Scientist: The target is a toxin from Rhodobacterales: MANSYDLSKKAKDDLRGIWDYSEDRWGEQQADVYYRDIFKTIERLVSGELKGRKADVRAGYLKYPVGRHFLYFTKVEGRINIVRVLHQRMEVTRHL
The starting nanobody, numbered sequentially like the target, is: EVQLVESGGGLVQAGGSLRLSCVASGITVSEAAIAWYRQPPGNERDWVATIAEFSTGYADSVKGRFTVSRDNAKNTLYLQMNSLEPEDTATYYCWDMKNEIWGQGTLVTVSS

Structure prediction before any mutation:
């Protein structure tokens, strides 16, 4: 589809870490709701319902908040590439 | 400062209904992930339901009977509880995931 998305290897690892932390801290069912909310947010960025803001740490990067994290992504010709999913308090330059 | 204030608890007969409110300040409920938990007498807190910006989930024990919703104009969440059973007796709390803040709780007693 012209408006699909991809997850980088690091973004997949980020999401696994988010699941593990959330499940351990809050339980599987709470973690599931949060995890699904992240993916639904991504889908709405793909559709254009939500717009990212410039992530000033790197040219061409966008970010969008979800829960306690930011989705960092690029958008090229309608495609969204999720580069990282980082906690809002993390220093981005060390993780991009 | 983030605060959550629950209300609407009380005594209700089995089979009855009750709506709990969670009034938030310091956060915007339309963008938050907020959960309802309950603590039966002498037990630990159990997850009931969560509403996030785009997702909602329920514990198996309450699916089909409880509905979580929000009123963005009042910055308030609701828990509509139908077909109440004595096992639903508990103190009900709302909890904000981002800040990890609990409300004070509201007591629900379901008589048999």
């Amino acid at each position: 589809m012209a408006n699909s998305y991809d997850l980088s290897k690091k973004a997949k690892d980020d999401l696994r870490g988010i699941w593990d932390y959330s499940e351990d801290r809050w339980g599987e069912q709470q973690a599931d709701v949060y995890y699904r909310d992240i993916f639904k947010t991504i889908e709405r960025l793909v559709s254009g319902e939500l717009k990212g803001r410039k992530a000033d740490v790197r040219a061409g990067y966008l970010k969008y908040p979800v829960g306690r994290h930011f989705l960092y992504f690029t958008k090229v010709e309608g495609r969204i590439n999720i580069v990282r999913v980082l906690h809002q308090r993390m220093e981005v330059t060390r993780h991009l | 400062e983030v605060q959550l204030v629950e209300s609407g608890g009380g005594l209700v007969q089995a089979g009855g209904s009750l709506r709990l409110s969670c009034v938030a300040s310091g956060i915007t409920v339309s963008e938050a992930a907020i959960a309802w938990y309950r603590q039966p007498p002498g037990n630990e807190r159990d997850w009931v339901a969560t509403i996030a910006e785009f997702s909602t989930g329920y514990a198996d024990s309450v699916k089909g009977r409880f509905t979580v919703s929000r009123d963005n104009a009042k910055n308030t969440l609701y828990l509509q509880m139908n077909s109440l059973e004595p096992e639903d007796t508990a103190t009900y709390y709302c909890w904000d995931m981002k800040n990890e803040i609990w409300g004070q709780g509201t007591l629900v007693t379901v008589s048999s």

Colleague: All structures here, and all verdicts on whether a change strengthens, weakens or preserves binding, are computed rather than measured.

Scientist: What does F54K/S55G/G57L/M97R do to the nanobody?

Colleague: It is predicted to bind far more weakly, with no reliable placement on the toxin. Originally, F54 in CDR2 rests against the toxin's D37, K40, T41, R44 and L50, and M97 in CDR3 against its W26, Q30 and Y34. Charged replacements probably suit these patches poorly, though no substitution can be singled out.

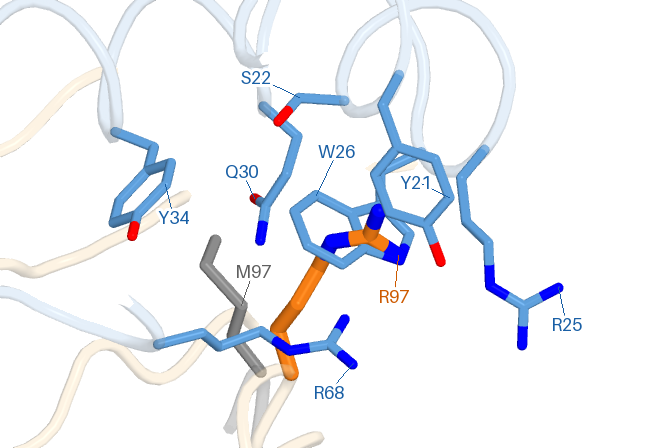
M97R overlaid on the starting pose near target W26, Q30 and Y34, with the old side chain gray, the new orange and the target blue. In every panel, a dashed line is a polar contact in that particular model; a bond that most other predictions lack is treated as absent in the text.

Scientist: And E100D, in CDR3?

Colleague: It ranks about the same, so the starting design remains the current lead. E100 forms salt bridges with the toxin's R25 and R68, which the shorter aspartate hardly reaches. A new backbone hydrogen bond from binder M97 to target R68 may compensate.

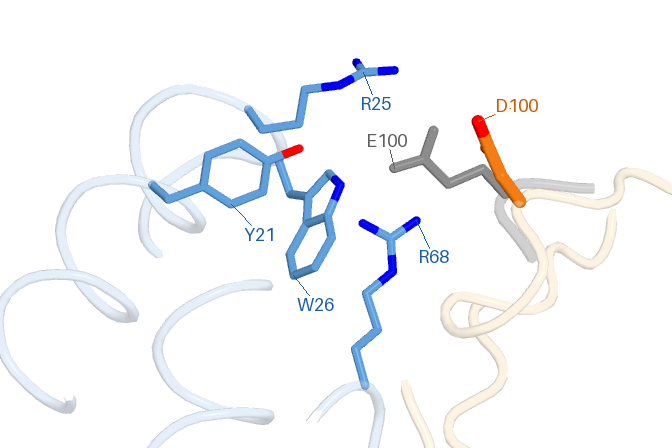
E100D beside target R25, W26 and R68.

Scientist: What about E53R in CDR2?

Colleague: That is computed to be strongly unfavorable. E53 only grazes the toxin's D37 and Y64, and the variant has no dependable pose, so the contacts don't explain the loss.

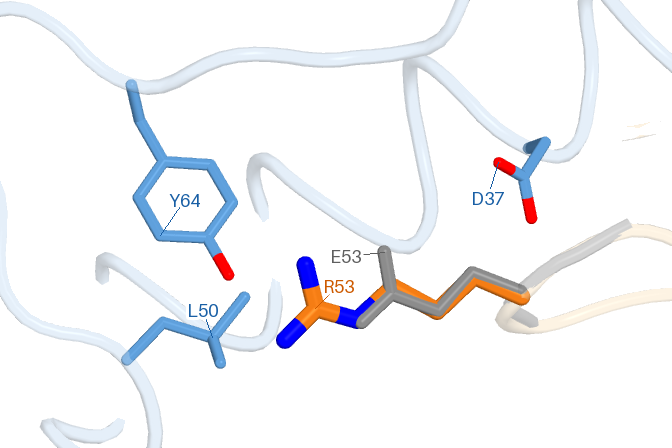
E53R overlaid on the starting pose near target D37, L50 and Y64.

Scientist: How does A52G/F54Y/S55G/M97F fare?

Colleague: It ranks far lower and finds no convincing fit. Binder A52, F54 and S55 all meet the toxin's D37. Two glycines might loosen that loop, but the aromatic substitutions cloud the cause.

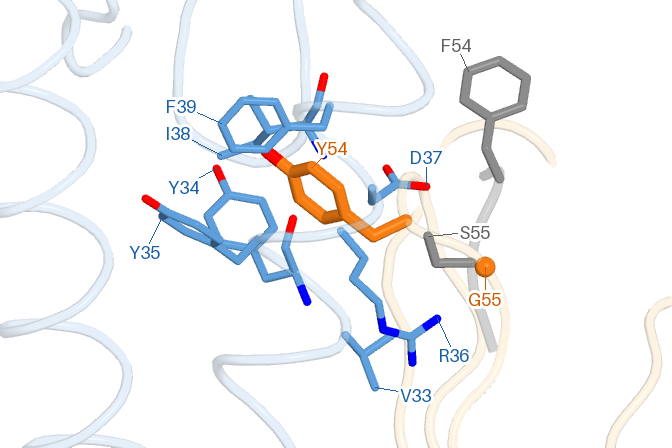
F54Y/S55G overlaid on the starting pose near target R36 and D37.

Scientist: And T50N/F54K/S55K/W95V?

Colleague: This is expected to be a much weaker binder, with an unresolved pose. Binder T50 normally hydrogen-bonds to the toxin's Q30, and W95 lies against its W26. Valine offers less surface, and the lysines could be repelled by target K40 and R44.

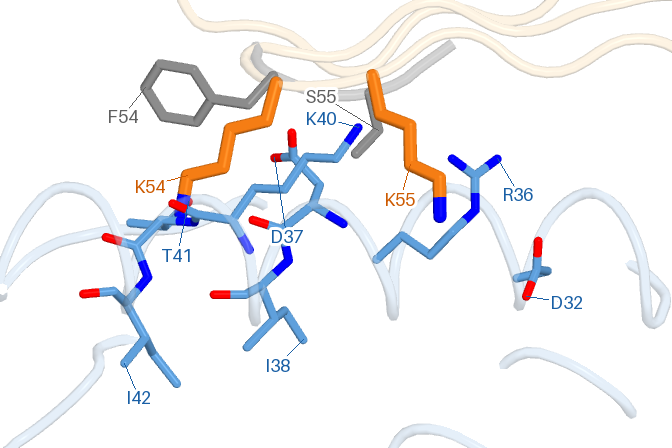
F54K/S55K overlaid on the starting pose near target R36, D37 and K40.

Scientist: What does E53K do?

Colleague: It is expected to hurt badly. Like arginine, lysine leaves this design without a credible pose, which the glutamate's faint contacts cannot account for.

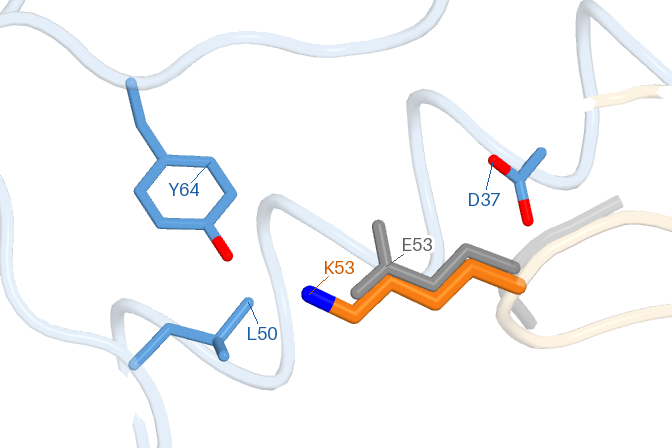
E53K overlaid on the starting pose near target D37, L50 and Y64.

Scientist: And F54D alone?

Colleague: Predicted binding is far weaker, and the placement uncertain. Aspartate might seem to suit the toxin's K40 and R44, but the site apparently prefers a ring that covers L50 and the hydrocarbon stems of those basic side chains.

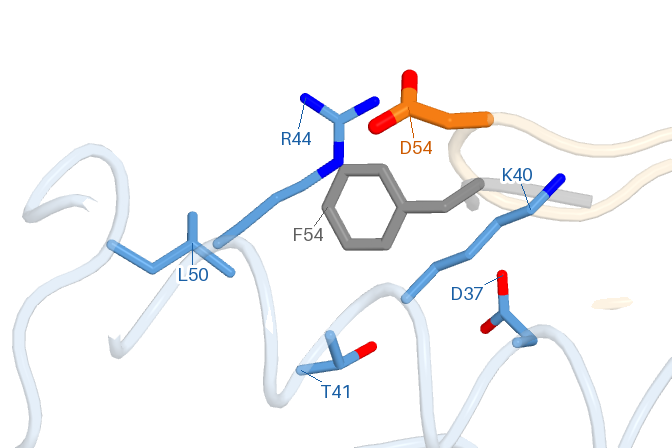
F54D overlaid on the starting pose near target K40, T41, R44 and L50.

Scientist: What about S55A/M97D/K98L/E100D?

Colleague: It ranks far lower, with no trustworthy complex. E100D was tolerated alone, which points toward the others or their combination. One suspect is aspartate replacing methionine beside the toxin's aromatic W26 and Y34.

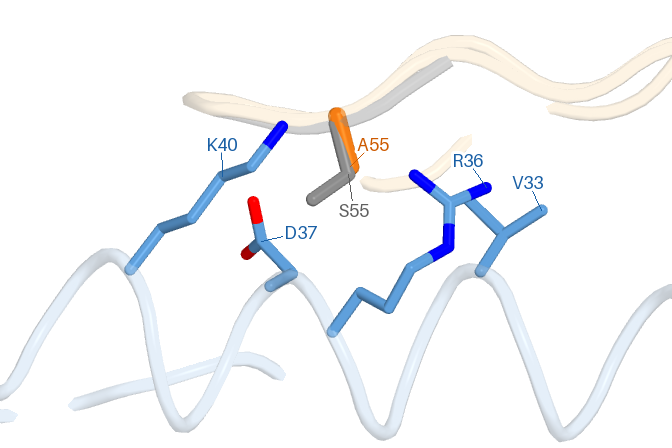
S55A overlaid on the starting pose near target R36, D37 and K40.

Scientist: And A33Q/S55A/G57D/E100D?

Colleague: This is predicted to bind more tightly and becomes the current lead. In CDR1, A33 had no lasting contact, whereas glutamine reaches the toxin's V33 and Y34 and hydrogen-bonds to Q30 and the helix backbone. Binder A55 loses serine's side-chain bonding but nestles against target R36, D37 and K40. Binder D57 pairs with target R36, albeit near the like-charged D32, while binder D100 loses its salt bridges. Q33 plausibly contributes, though nothing isolates it.

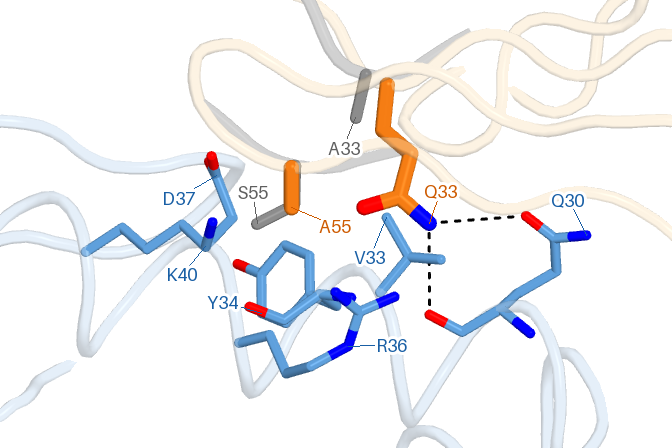
A33Q/S55A with target Q30, V33, Y34, R36, D37 and K40.

Scientist: What does E53R do in this background?

Colleague: Here it is computed to be favorable, and it is carried forward. Position 53 keeps the backbone hydrogen bond it now has to the toxin's D37, and arginine adds one to Y64. Since the same substitution ranked far lower before, its value seems to depend on the surrounding residues.

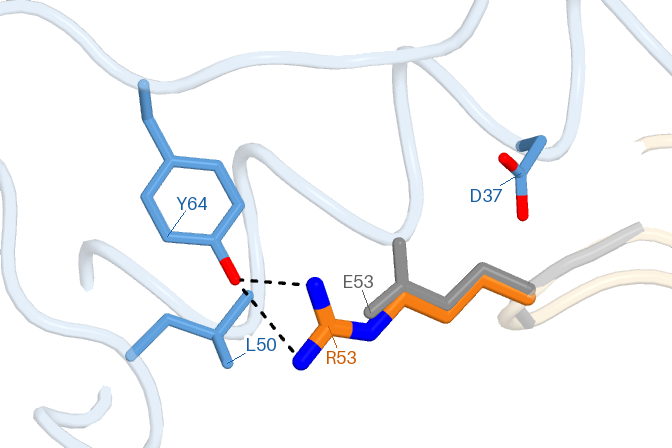
E53R beside target D37, L50 and Y64.

Scientist: How about T50Q/R53K/T56E/W95Y?

Colleague: It is expected to hurt greatly, and no clear pose emerges. It alters the binder residues that bond to the toxin's Q30 and Y64 and shrinks the ring against W26, so several losses may add up.

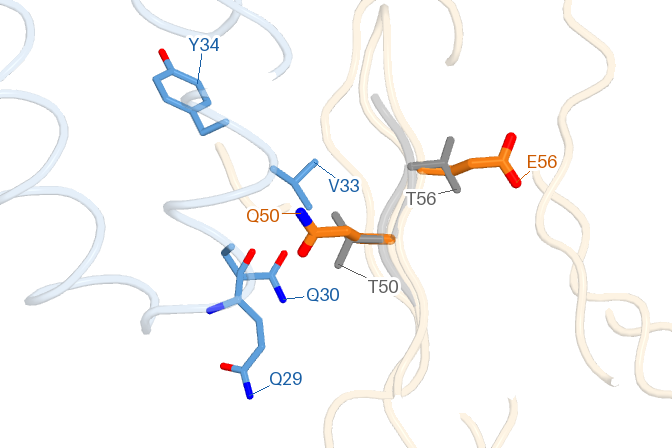
T50Q/T56E overlaid on the lead's pose near target Q29, Q30 and V33.

Scientist: And A35Q/D57Y/W95V/M97L?

Colleague: That ranks far lower and cannot be placed reliably. Binder D57's salt bridge to target R36 is given up, and both residues covering target W26 change. Losing the tryptophan may matter, but it isn't isolated.

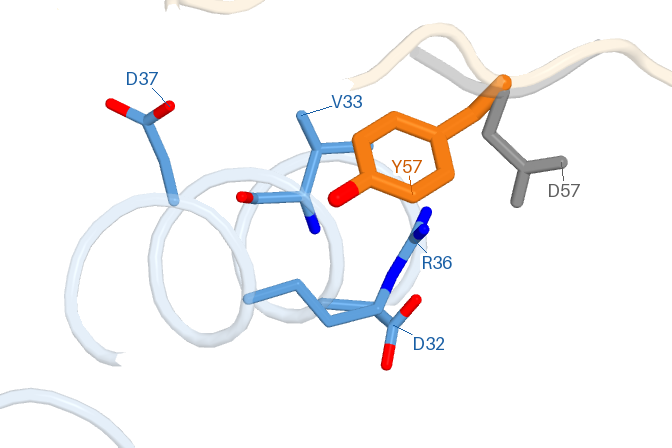
D57Y overlaid on the lead's pose near target D32, V33 and R36.

Scientist: What about Q33W/A52Y/F54M/K98Q?

Colleague: A much weaker binder is expected, again without a settled pose. Binder Q33 and A52 sit close against the toxin helix bearing Y34 and D37, where big rings may not fit. The F54 ring also goes.

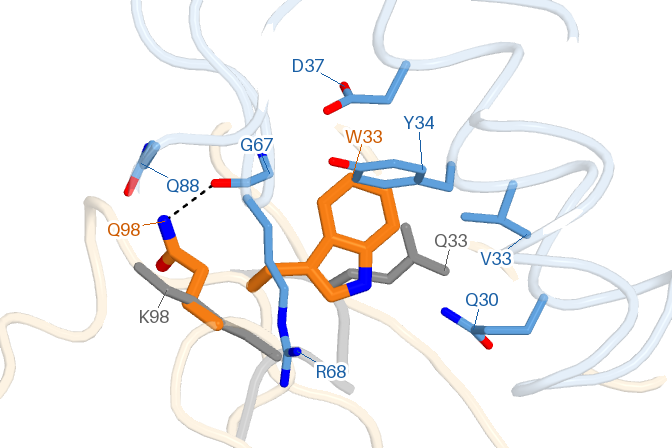
Q33W/K98Q overlaid on the lead's pose near target Q30, Y34 and R68.

Scientist: And T28D/D57G/M97E/K98L?

Colleague: It is predicted to bind more weakly. Binder position 28 stays out of contact, and G57 cannot pair with target R36. Leucine at 98 extends lysine's contact with the toxin's R68 to W26, Y34 and G67, but glutamate at 97 loses Y34. A charge against that aromatic patch may outweigh the added contacts.

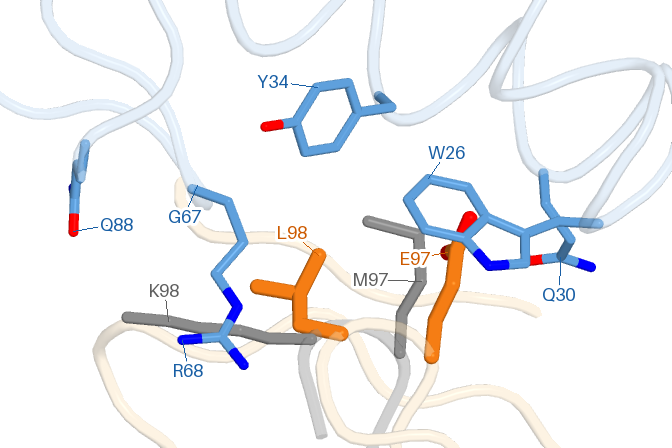
M97E/K98L with target W26, Y34, G67 and R68.

Scientist: How does A32S/D57G/M97F/D100E do?

Colleague: It ranks higher and becomes the current lead. Binder F97 keeps methionine's contacts with the toxin's W26 and Y34 and adds R68, a good setting for an aromatic ring. Where D100 paired only with target R25, the longer E100 also reaches R68 and W26. Binder S32 makes no persistent contact, and the salt bridge from 57 appears dispensable. The CDR3 pair is the likeliest source of the gain.

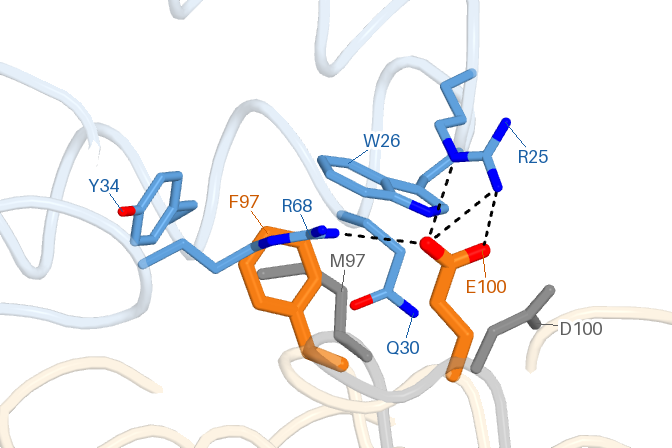
M97F/D100E with target R25, W26, Y34 and R68.

Scientist: And S32A/F97E/K98L/E100D?

Colleague: This is computed to be unfavorable. Binder E97 trades the toxin's W26, Y34 and R68 for Q30, and D100 drops its salt bridges. L98 again adds contacts, evidently too little to offset the other changes.

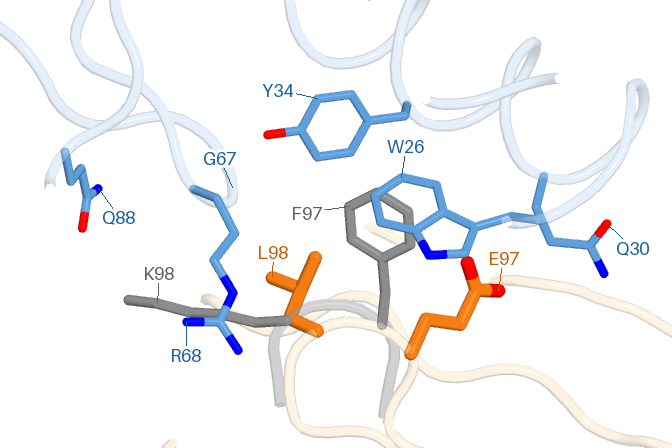
F97E/K98L with target W26, Q30, Y34 and R68.

Scientist: What about T50D/R53D/T56I/G57A?

Colleague: It is predicted to bind far more weakly, with no secure placement. Binder T50 and R53 had bonded to the toxin's Q30 and Y64, and aspartate at 53 might also repel target D37, though the blame can't be divided.

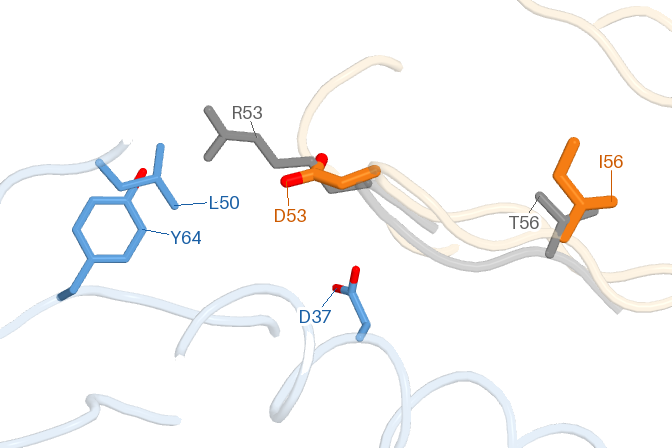
R53D/T56I overlaid on the lead's pose near target D37, L50 and Y64.

Scientist: And F54Q?

Colleague: It ranks far lower and yields no reliable pose. Even an uncharged polar residue apparently cannot replace the ring lying across the toxin's K40, T41, R44 and L50.

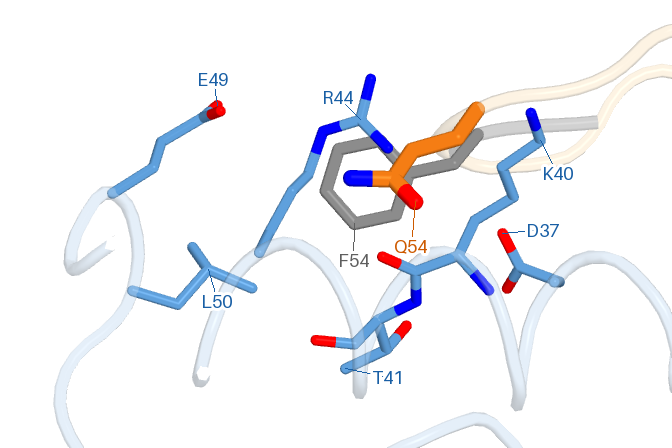
F54Q overlaid on the lead's pose near target K40, T41, R44 and L50.

Scientist: What does W95Y do alone?

Colleague: It is expected to hurt considerably. Tryptophan sits against the toxin's W26 and Q30, whereas tyrosine only brushes W26. The pose shifts, and binder F97 loses target Y34 and R68, suggesting that the larger ring holds CDR3 in position.

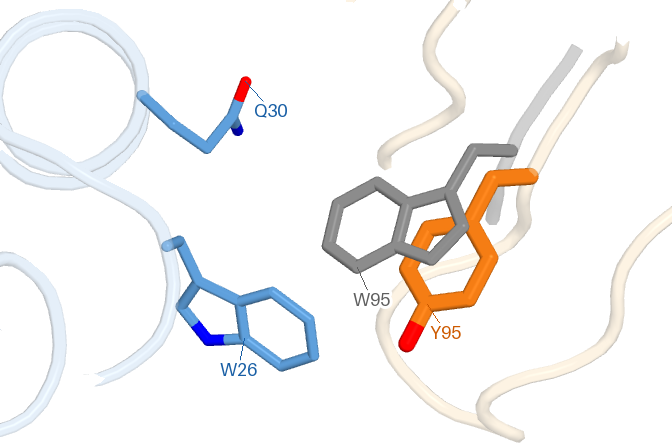
W95Y beside target W26 and Q30.

Scientist: Which design comes out best overall?

Colleague: The one carrying A32S/A33Q/E53R/S55A/M97F, which ranks far higher than the start and has a confidently predicted interface: EVQLVESGGGLVQAGGSLRLSCVASGITVSESQIAWYRQPPGNERDWVATIARFATGYADSVKGRFTVSRDNAKNTLYLQMNSLEPEDTATYYCWDFKNEIWGQGTLVTVSS

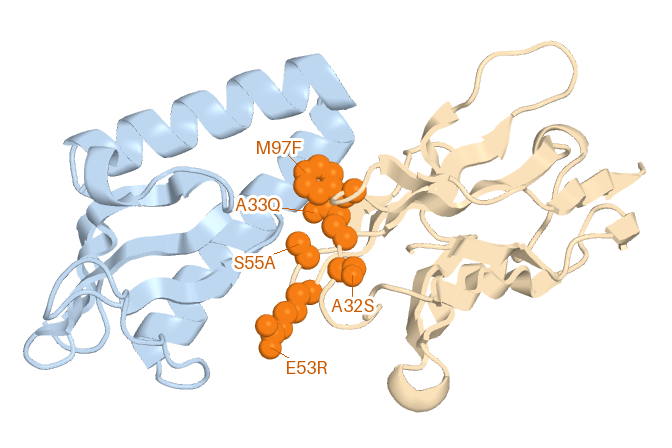
The final complex, with the target pale blue, the binder pale orange and the changed side chains as orange spheres.

Scientist: So what does this toxin want from a binder?

Colleague: The predictions favor aromatic cover on two patches: binder F54 across target K40, T41, R44 and L50, and binder W95 and F97 around target W26, with F97 also reaching Y34 and R68. Single substitutions support F54 and W95 most directly.

Between the patches, they favor binder Q33 and T50 hydrogen-bonding to target Q30, and small residues at binder 52 and 55 against target D37. At the edges, binder E100 reaches target R25 and R68, although aspartate can be tolerated, and binder R53 bonds to target Y64, a benefit seen only after other substitutions. They argue against polar replacements at 54, a smaller side chain at 95 and, less certainly, charge at 97 or added bulk at 33 and 52.